Engineer: The target is glutamyl-tRNA amidotransferase from Aeromonas, possibly just one domain of it.

Target sequence: MTELSLLARIKADLLTARKARQANVVSVLNPLVAEASAPGFNDGKRESTDAEVVKVINGFISGIDLCIEKSGGKANESQEFELSLLKQYLPELMPHEELNGIIDGIISKGGYSKISDMKSIMSDLSVHAGRFDGKAAGELVKKKLLGNK

Starting minibinder: MEEELKESIDRLYKRALKLIYKYRHNPEFNEAAKRFLKASKELMGDEDMDLEMIYAILDRYLRRLEYKALEIEAQ

Modelled complex:
């Protein structure tokens, strides 16, 4: 029974946290469940897929990262807790060589060559959301585009 | 103490309403707004929730609205 859907696992953790009166956990997971449930519910009242849930989790992380950046770049204890909690639900990252190969394939197939192509490359890469570190992937793409050839 | 929490929740709610009005023409923002409003209704009727937990949860929903506003302004 280790094959629960990601959304089902998050819902179970929310219920556990509510019973334990863990306000710090409940406050993060409640809105996460609400937003993560929407993709599947809006598409025939099905359960959201793991990929859809990962996309929502990354959106939450990006929001926290933006707040940290606007506040001078140092996370407070609450923000560090939130990031740690959210990241535990993300699947294991793919090996570097796999990511490198996928990016090479996207660049080759799309004929991409310029920094202005970055948005298109990252869009194509997004089918693998949650299996790569977005910042590291962006840096790798930039290296490949800036003529590290 | 309880009165201060009620006032804090009220201020939170008023801040959310200002954002909802300001960005009322943005569909993606409106989806986040619906989640805030639905959560507010459900939390106030939930016997297992005290005011501290309600505030903590609604504060996080408000942060989601604020993040959406920042995304819109960065376009």
């Amino acid at each position: 029974m280790t094959e629960l859907s990601l959304l089902a696992r998050i819902k179970a953790d929310l219920l556990t946290a509510r019973k334990a009166r863990q306000a710090n956990v409940v406050s993060v997971l409640n809105p996460l469940v609400a937003e993560a449930s929407a993709p599947g519910f809006n598409d025939g009242k099905r359960e959201s897929t793991d990929a859809e849930v990962v996309k929502v989790i990354n959106g939450f992380i990006s929001g926290i990262d933006l707040c940290i950046e606007k506040s001078g770049g140092k996370a407070n204890e609450s923000q560090e807790f939130e990031l740690s909690l959210l990241k535990q639900y993300l699947p294991e990252l793919m090996p570097h060589e796999e990511l490198n190969g996928i990016i090479d394939g996207i660049i080759s197939k799309g004929g991409y060559s310029k920094i202005s192509d970055m948005k298109s490359i990252m869009s194509d890469l997004s089918v693998h959301a949650g299996r790569f570190d977005g910042k590291a992937a962006g840096e790798l793409v930039k290296k490949k585009l800036l003529g590290n050839k | 103490m309880e009165e201060e929490l009620k006032e804090s929740i009220d201020r939170l709610y008023k801040r959310a309403l200002k954002l909802i009005y300001k960005y009322r023409h943005n569909p993606e923002f409106n989806e986040a707004a619906k989640r805030f409003l639905k959560a507010s209704k459900e939390l106030m009727g939930d016997e297992d929730m005290d005011l501290e937990m309600i505030y903590a949860i609604l504060d996080r929903y408000l942060r989601r609205l604020e993040y959406k506003a920042l995304e819109i302004e960065a376009q």

All structures and binding effects here are computed predictions, not measurements. What does A56→K + I57→T do in the binder's third helix?

Analyst: It gives a better predicted binder, which becomes the running best. A56 only grazed target S27, whereas the longer lysine reaches target A23. T57 keeps isoleucine's contact with target N30 but gives up V26 and S27. Either substitution could account for the gain.

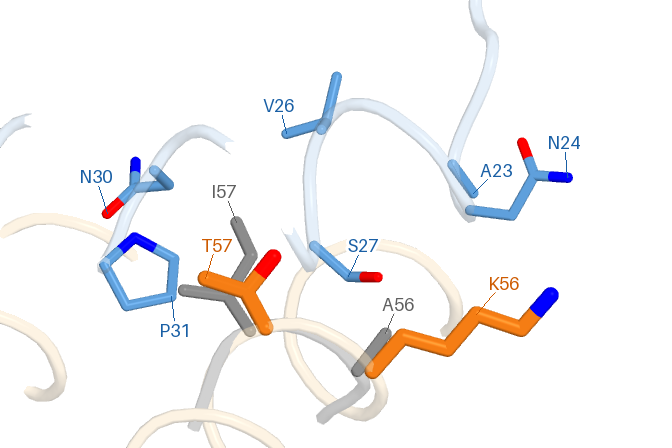
A56→K and I57→T near target A23, S27 and N30, with old side chains gray, new ones orange and target residues blue. Throughout, dashed lines are the polar contacts of just the one model drawn; the discussion ignores those that don't recur across predictions.

Engineer: And R35→N + M49→F + Y61→H?

Analyst: This variant is less likely to bind, by the model. Loop residue F49 adds a contact with target V26, but N35, in the second helix, scarcely reaches target E35. H61 still hydrogen-bonds to target N30, yet both shorter side chains lose target A34, which may be the cost.

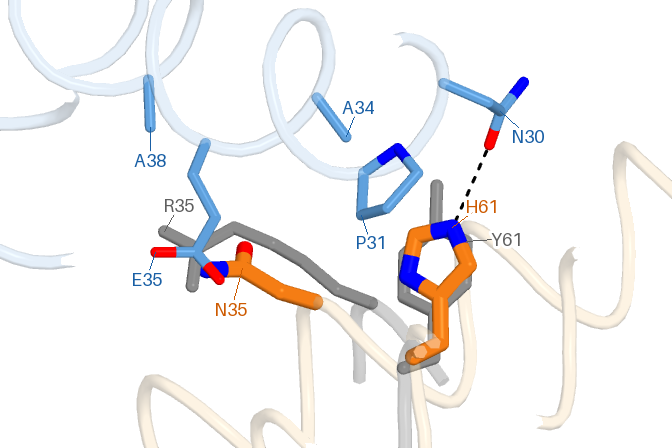
Y61→H and R35→N beside target N30, P31, A34 and E35.

Engineer: What about D50→Y + M53→W + Y67→S?

Analyst: A far poorer predicted binder, with no reliable placement on the target. M53 lay against target R21 and A23, where tryptophan may be too bulky, but the three effects can't be separated.

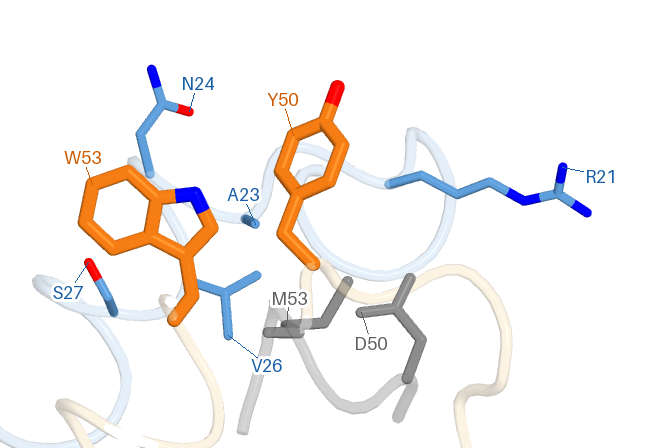
M53→W and D50→Y near target R21, A23 and V26.

Engineer: How does R60→G + A74→N fare?

Analyst: The model finds it more likely to bind, so it is the new running best. That is despite losing R60's salt bridge to target E82 and hydrogen bond to S78. Near the binder's tip, N74 meets target L66 and hydrogen-bonds to K70, where alanine had no lasting contact. Binder Y67 now hydrogen-bonds to target E82, so glycine may let the helix settle differently.

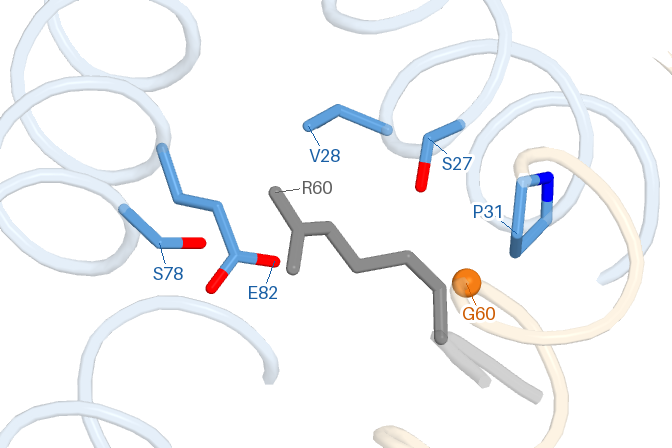
R60→G facing target S27, P31, S78 and E82.

Engineer: Next, M53→F + G60→K + Y61→R?

Analyst: Much less likely to bind, by the model, which cannot settle on an arrangement. Y61 had hydrogen-bonded to target N30 and covered P31 and A34. Losing that ring may matter, though the other substitutions could too.

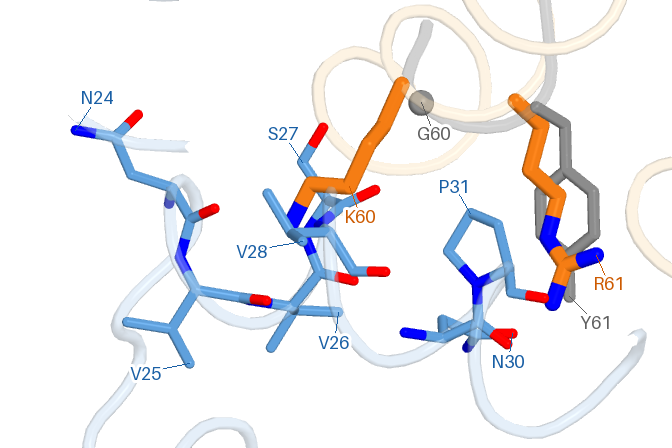
Y61→R and G60→K, overlaid on the running best's pose, near target S27, N30 and P31.

Engineer: What happens with G60→W + Y61→F?

Analyst: The result is a much poorer predicted binder. Tryptophan makes broad contact, including target V28, F60 and I64, but the binder shifts position. F61 lacks the hydroxyl and loses the hydrogen bonds to target N30. The added hydrophobic surface apparently fails to compensate.

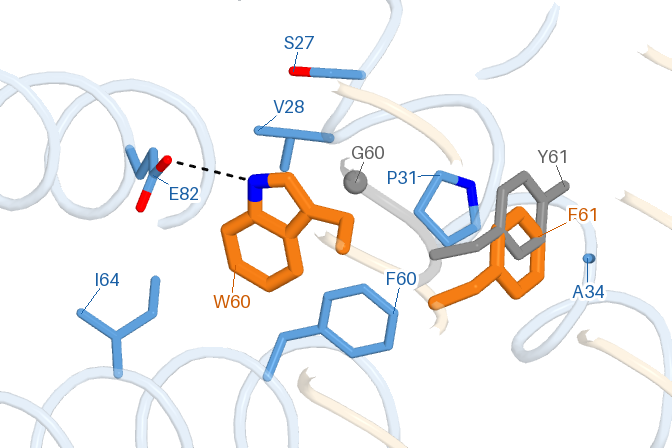
G60→W and Y61→F among target V28, P31, A34, F60 and I64.

Engineer: And M53→Q + R63→H?

Analyst: By the model, binding is less likely. Glutamine hydrogen-bonds to target R21 but gives up methionine's nonpolar contacts with R21, A23 and V26. Histidine, shorter than arginine and mostly uncharged, loses the salt bridge to target E82. Both losses are plausible causes.

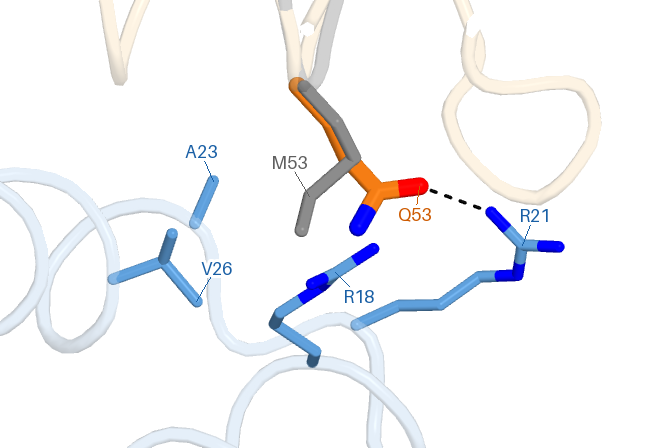
M53→Q near target R21, A23 and V26.

Engineer: What does R35→P + R64→F + L70→Y give?

Analyst: A far poorer predicted binder. F64 adds target V28 and I64 to arginine's contacts, but Y70 retains only C67 of the target's L66, C67 and K70 patch. Proline drops the salt bridge to target E35 and may distort the second helix. Binder Y61 also loses a hydrogen bond to target N30.

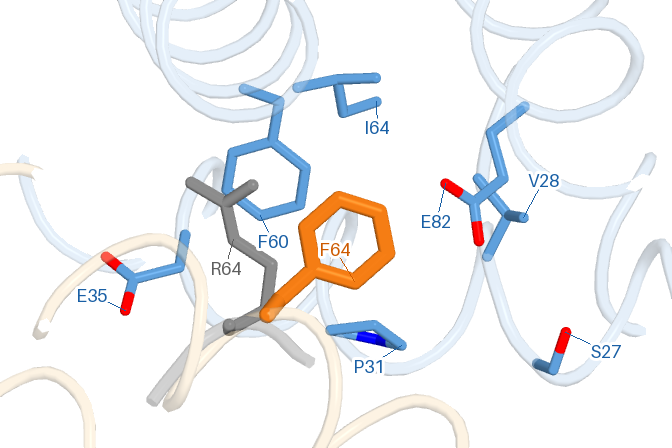
R64→F near target V28, P31, F60 and I64.

Engineer: How about R35→N + M53→R + K56→Q?

Analyst: This one is far less likely to bind, by the model. R53 replaces methionine's snug fit with a positive charge near target R18, and binder D46 loses its salt bridge to that residue, suggesting repulsion. N35 no longer pairs with target E35, and Q56 loses a backbone hydrogen bond to target S27.

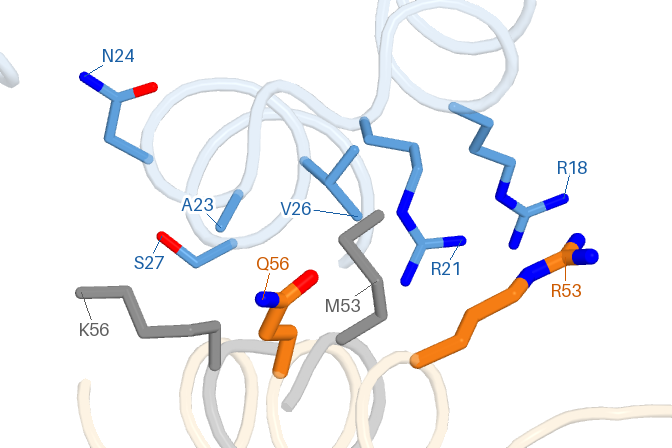
K56→Q and M53→R near target R18, R21, A23 and S27.

Engineer: And R35→S + K56→V?

Analyst: Another poorer predicted binder. Serine only brushes target A34 and E35, without arginine's salt bridge. Valine touches target A23, V26 and S27 but loses the backbone hydrogen bond to S27.

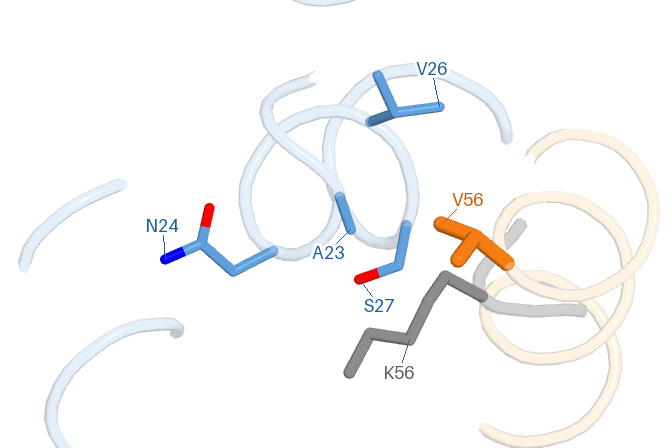
K56→V beside target A23, V26 and S27.

Engineer: What about R35→F + N74→S?

Analyst: It is about equally likely to bind, by the model, so the running best stays. Phenylalanine lies across target A34, E35 and A38, while serine loses the hydrogen bond to target K70. Covering this patch may matter more than positive charge at 35, though the two effects could cancel.

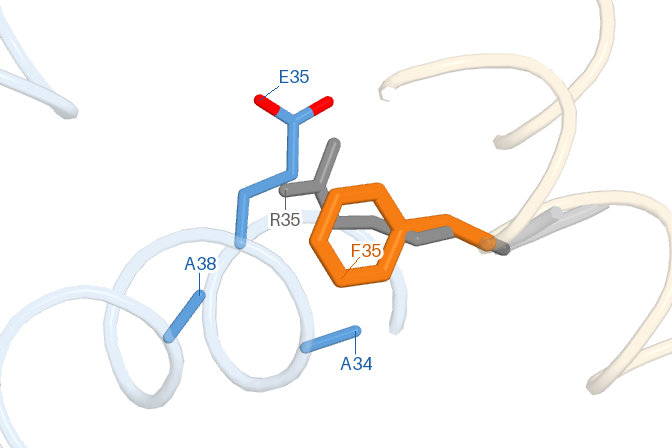
R35→F against target A34, E35 and A38.

Engineer: How does D48→Y + K56→L do?

Analyst: It makes a poorer predicted binder. In the loop, tyrosine rests on target R18 and K19, where aspartate hardly made contact. Leucine keeps target A23 but loses the backbone hydrogen bond to S27. Removing a negative charge near those basic target residues may also hurt.

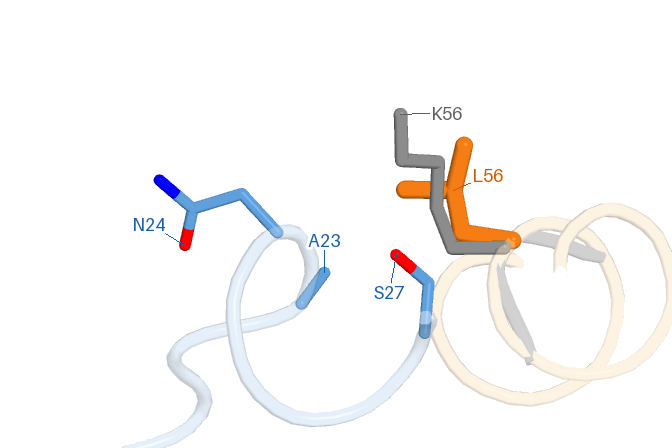
K56→L near target A23, N24 and S27.

Engineer: And D46→W + E71→T?

Analyst: Predicted binding is essentially unchanged, and neither is kept. Tryptophan trades the loop's salt bridge with target R18 for contact along that side chain, and threonine largely withdraws from target L66. Neither original contact looks indispensable.

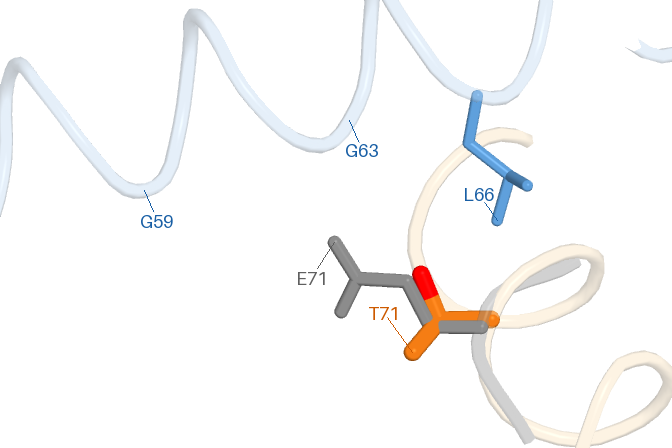
E71→T near target G63 and L66.

Engineer: What comes of A32→L + D50→N + Y67→S?

Analyst: A better predicted binder, and the new running best. In the second helix, L32 reaches target E35, which alanine did not. N50 gives up a salt bridge to target R21, while binder D48 gains one to R18 and a backbone hydrogen bond to R21. S67 keeps only target G63, losing I64, C67 and E82. The loop's new contacts may outweigh these losses, but no substitution can be credited alone.

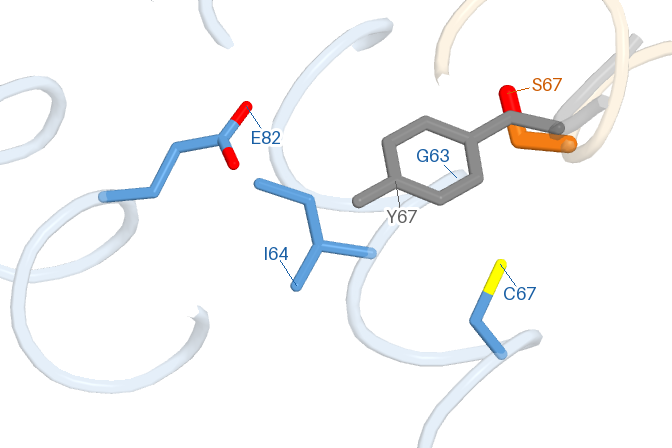
Y67→S near target G63, I64, C67 and E82.

Engineer: Then R35→E + D48→N?

Analyst: The model rates it far less likely to bind and finds no dependable docking. Glutamate puts a negative charge where arginine faced target E35, and asparagine removes the charge that paired with target R18. Both plausibly spoil the electrostatic match.

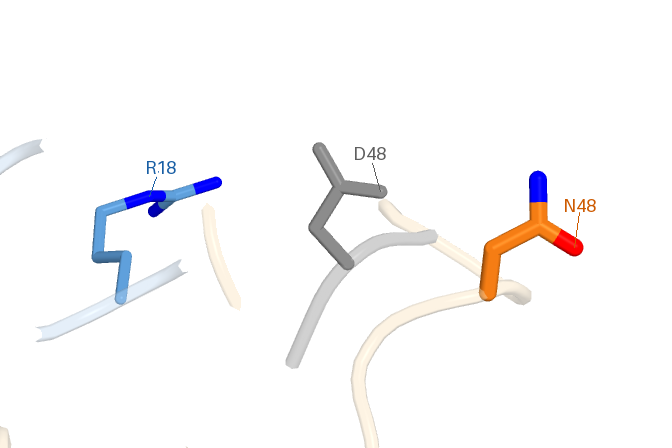
D48→N, overlaid on the running best's pose, beside target R18.

Engineer: What about R64→L + N74→R?

Analyst: It is a much poorer predicted binder. Leucine still touches target F60 but cannot form R64's salt bridge to target E35. R74 exchanges the hydrogen bond to target K70 for contact with L66 and a salt bridge to E69. With binder R35 also regaining its bridge to target E35, the contacts don't readily explain so large a drop.

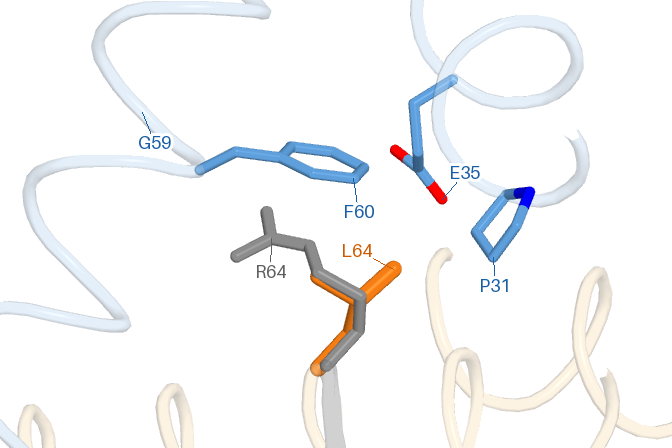
R64→L near target E35 and F60.

Engineer: And K56→R + S67→R?

Analyst: It is about as likely to bind, by the model, and isn't carried forward. R56 adds target N24 to A23. R67 reaches target I64 and C67 and forms a salt bridge with E82, yet these additions bring no net predicted gain.

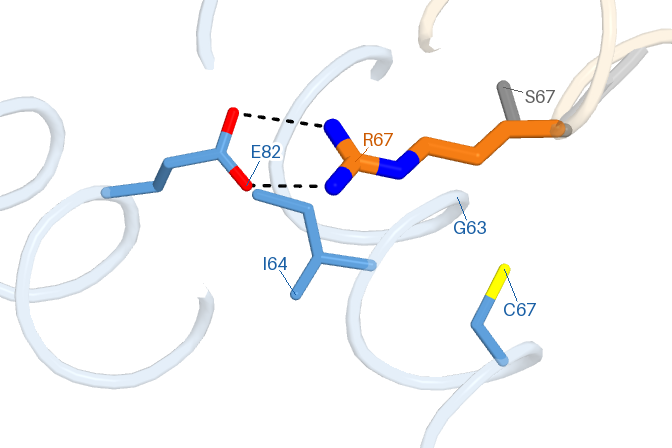
S67→R near target G63, I64, C67 and E82.

Engineer: Which design is best overall?

Analyst: The one carrying A32→L + D50→N + A56→K + I57→T + R60→G + Y67→S + A74→N, a far better predicted binder than the start.

Its sequence: MEEELKESIDRLYKRALKLIYKYRHNPEFNELAKRFLKASKELMGDEDMNLEMIYKTLDGYLRRLESKALEIENQ

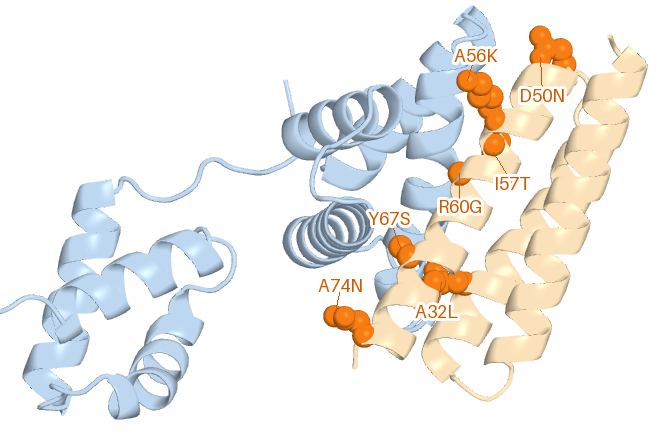
The final complex, with the target pale blue, the binder pale orange and side chains that differ from the start as orange spheres.

Engineer: What does this target want from a binder?

Analyst: Substitutions came in groups, so these preferences are inferred. In the third helix, the predictions favor tyrosine at 61, covering target P31 and A34 while hydrogen-bonding to N30, and flexible, nonpolar methionine at 53 against target R21 and A23. Every variant replacing either fares worse. They also favor glycine at 60, lysine or arginine at 56, arginines at 63 and 64 for target E82 and E35, and leucine at 70 on the target's L66 patch.

Elsewhere, they favor aspartate at 48 beside target R18 and a large side chain at 35 covering target A34. Positions 46, 67 and 71 look more tolerant. The predictions argue against like charges facing target R18 or E35, aromatic bulk at 53 or 60, and adding contacts at the expense of the hydrogen bonds to target N30.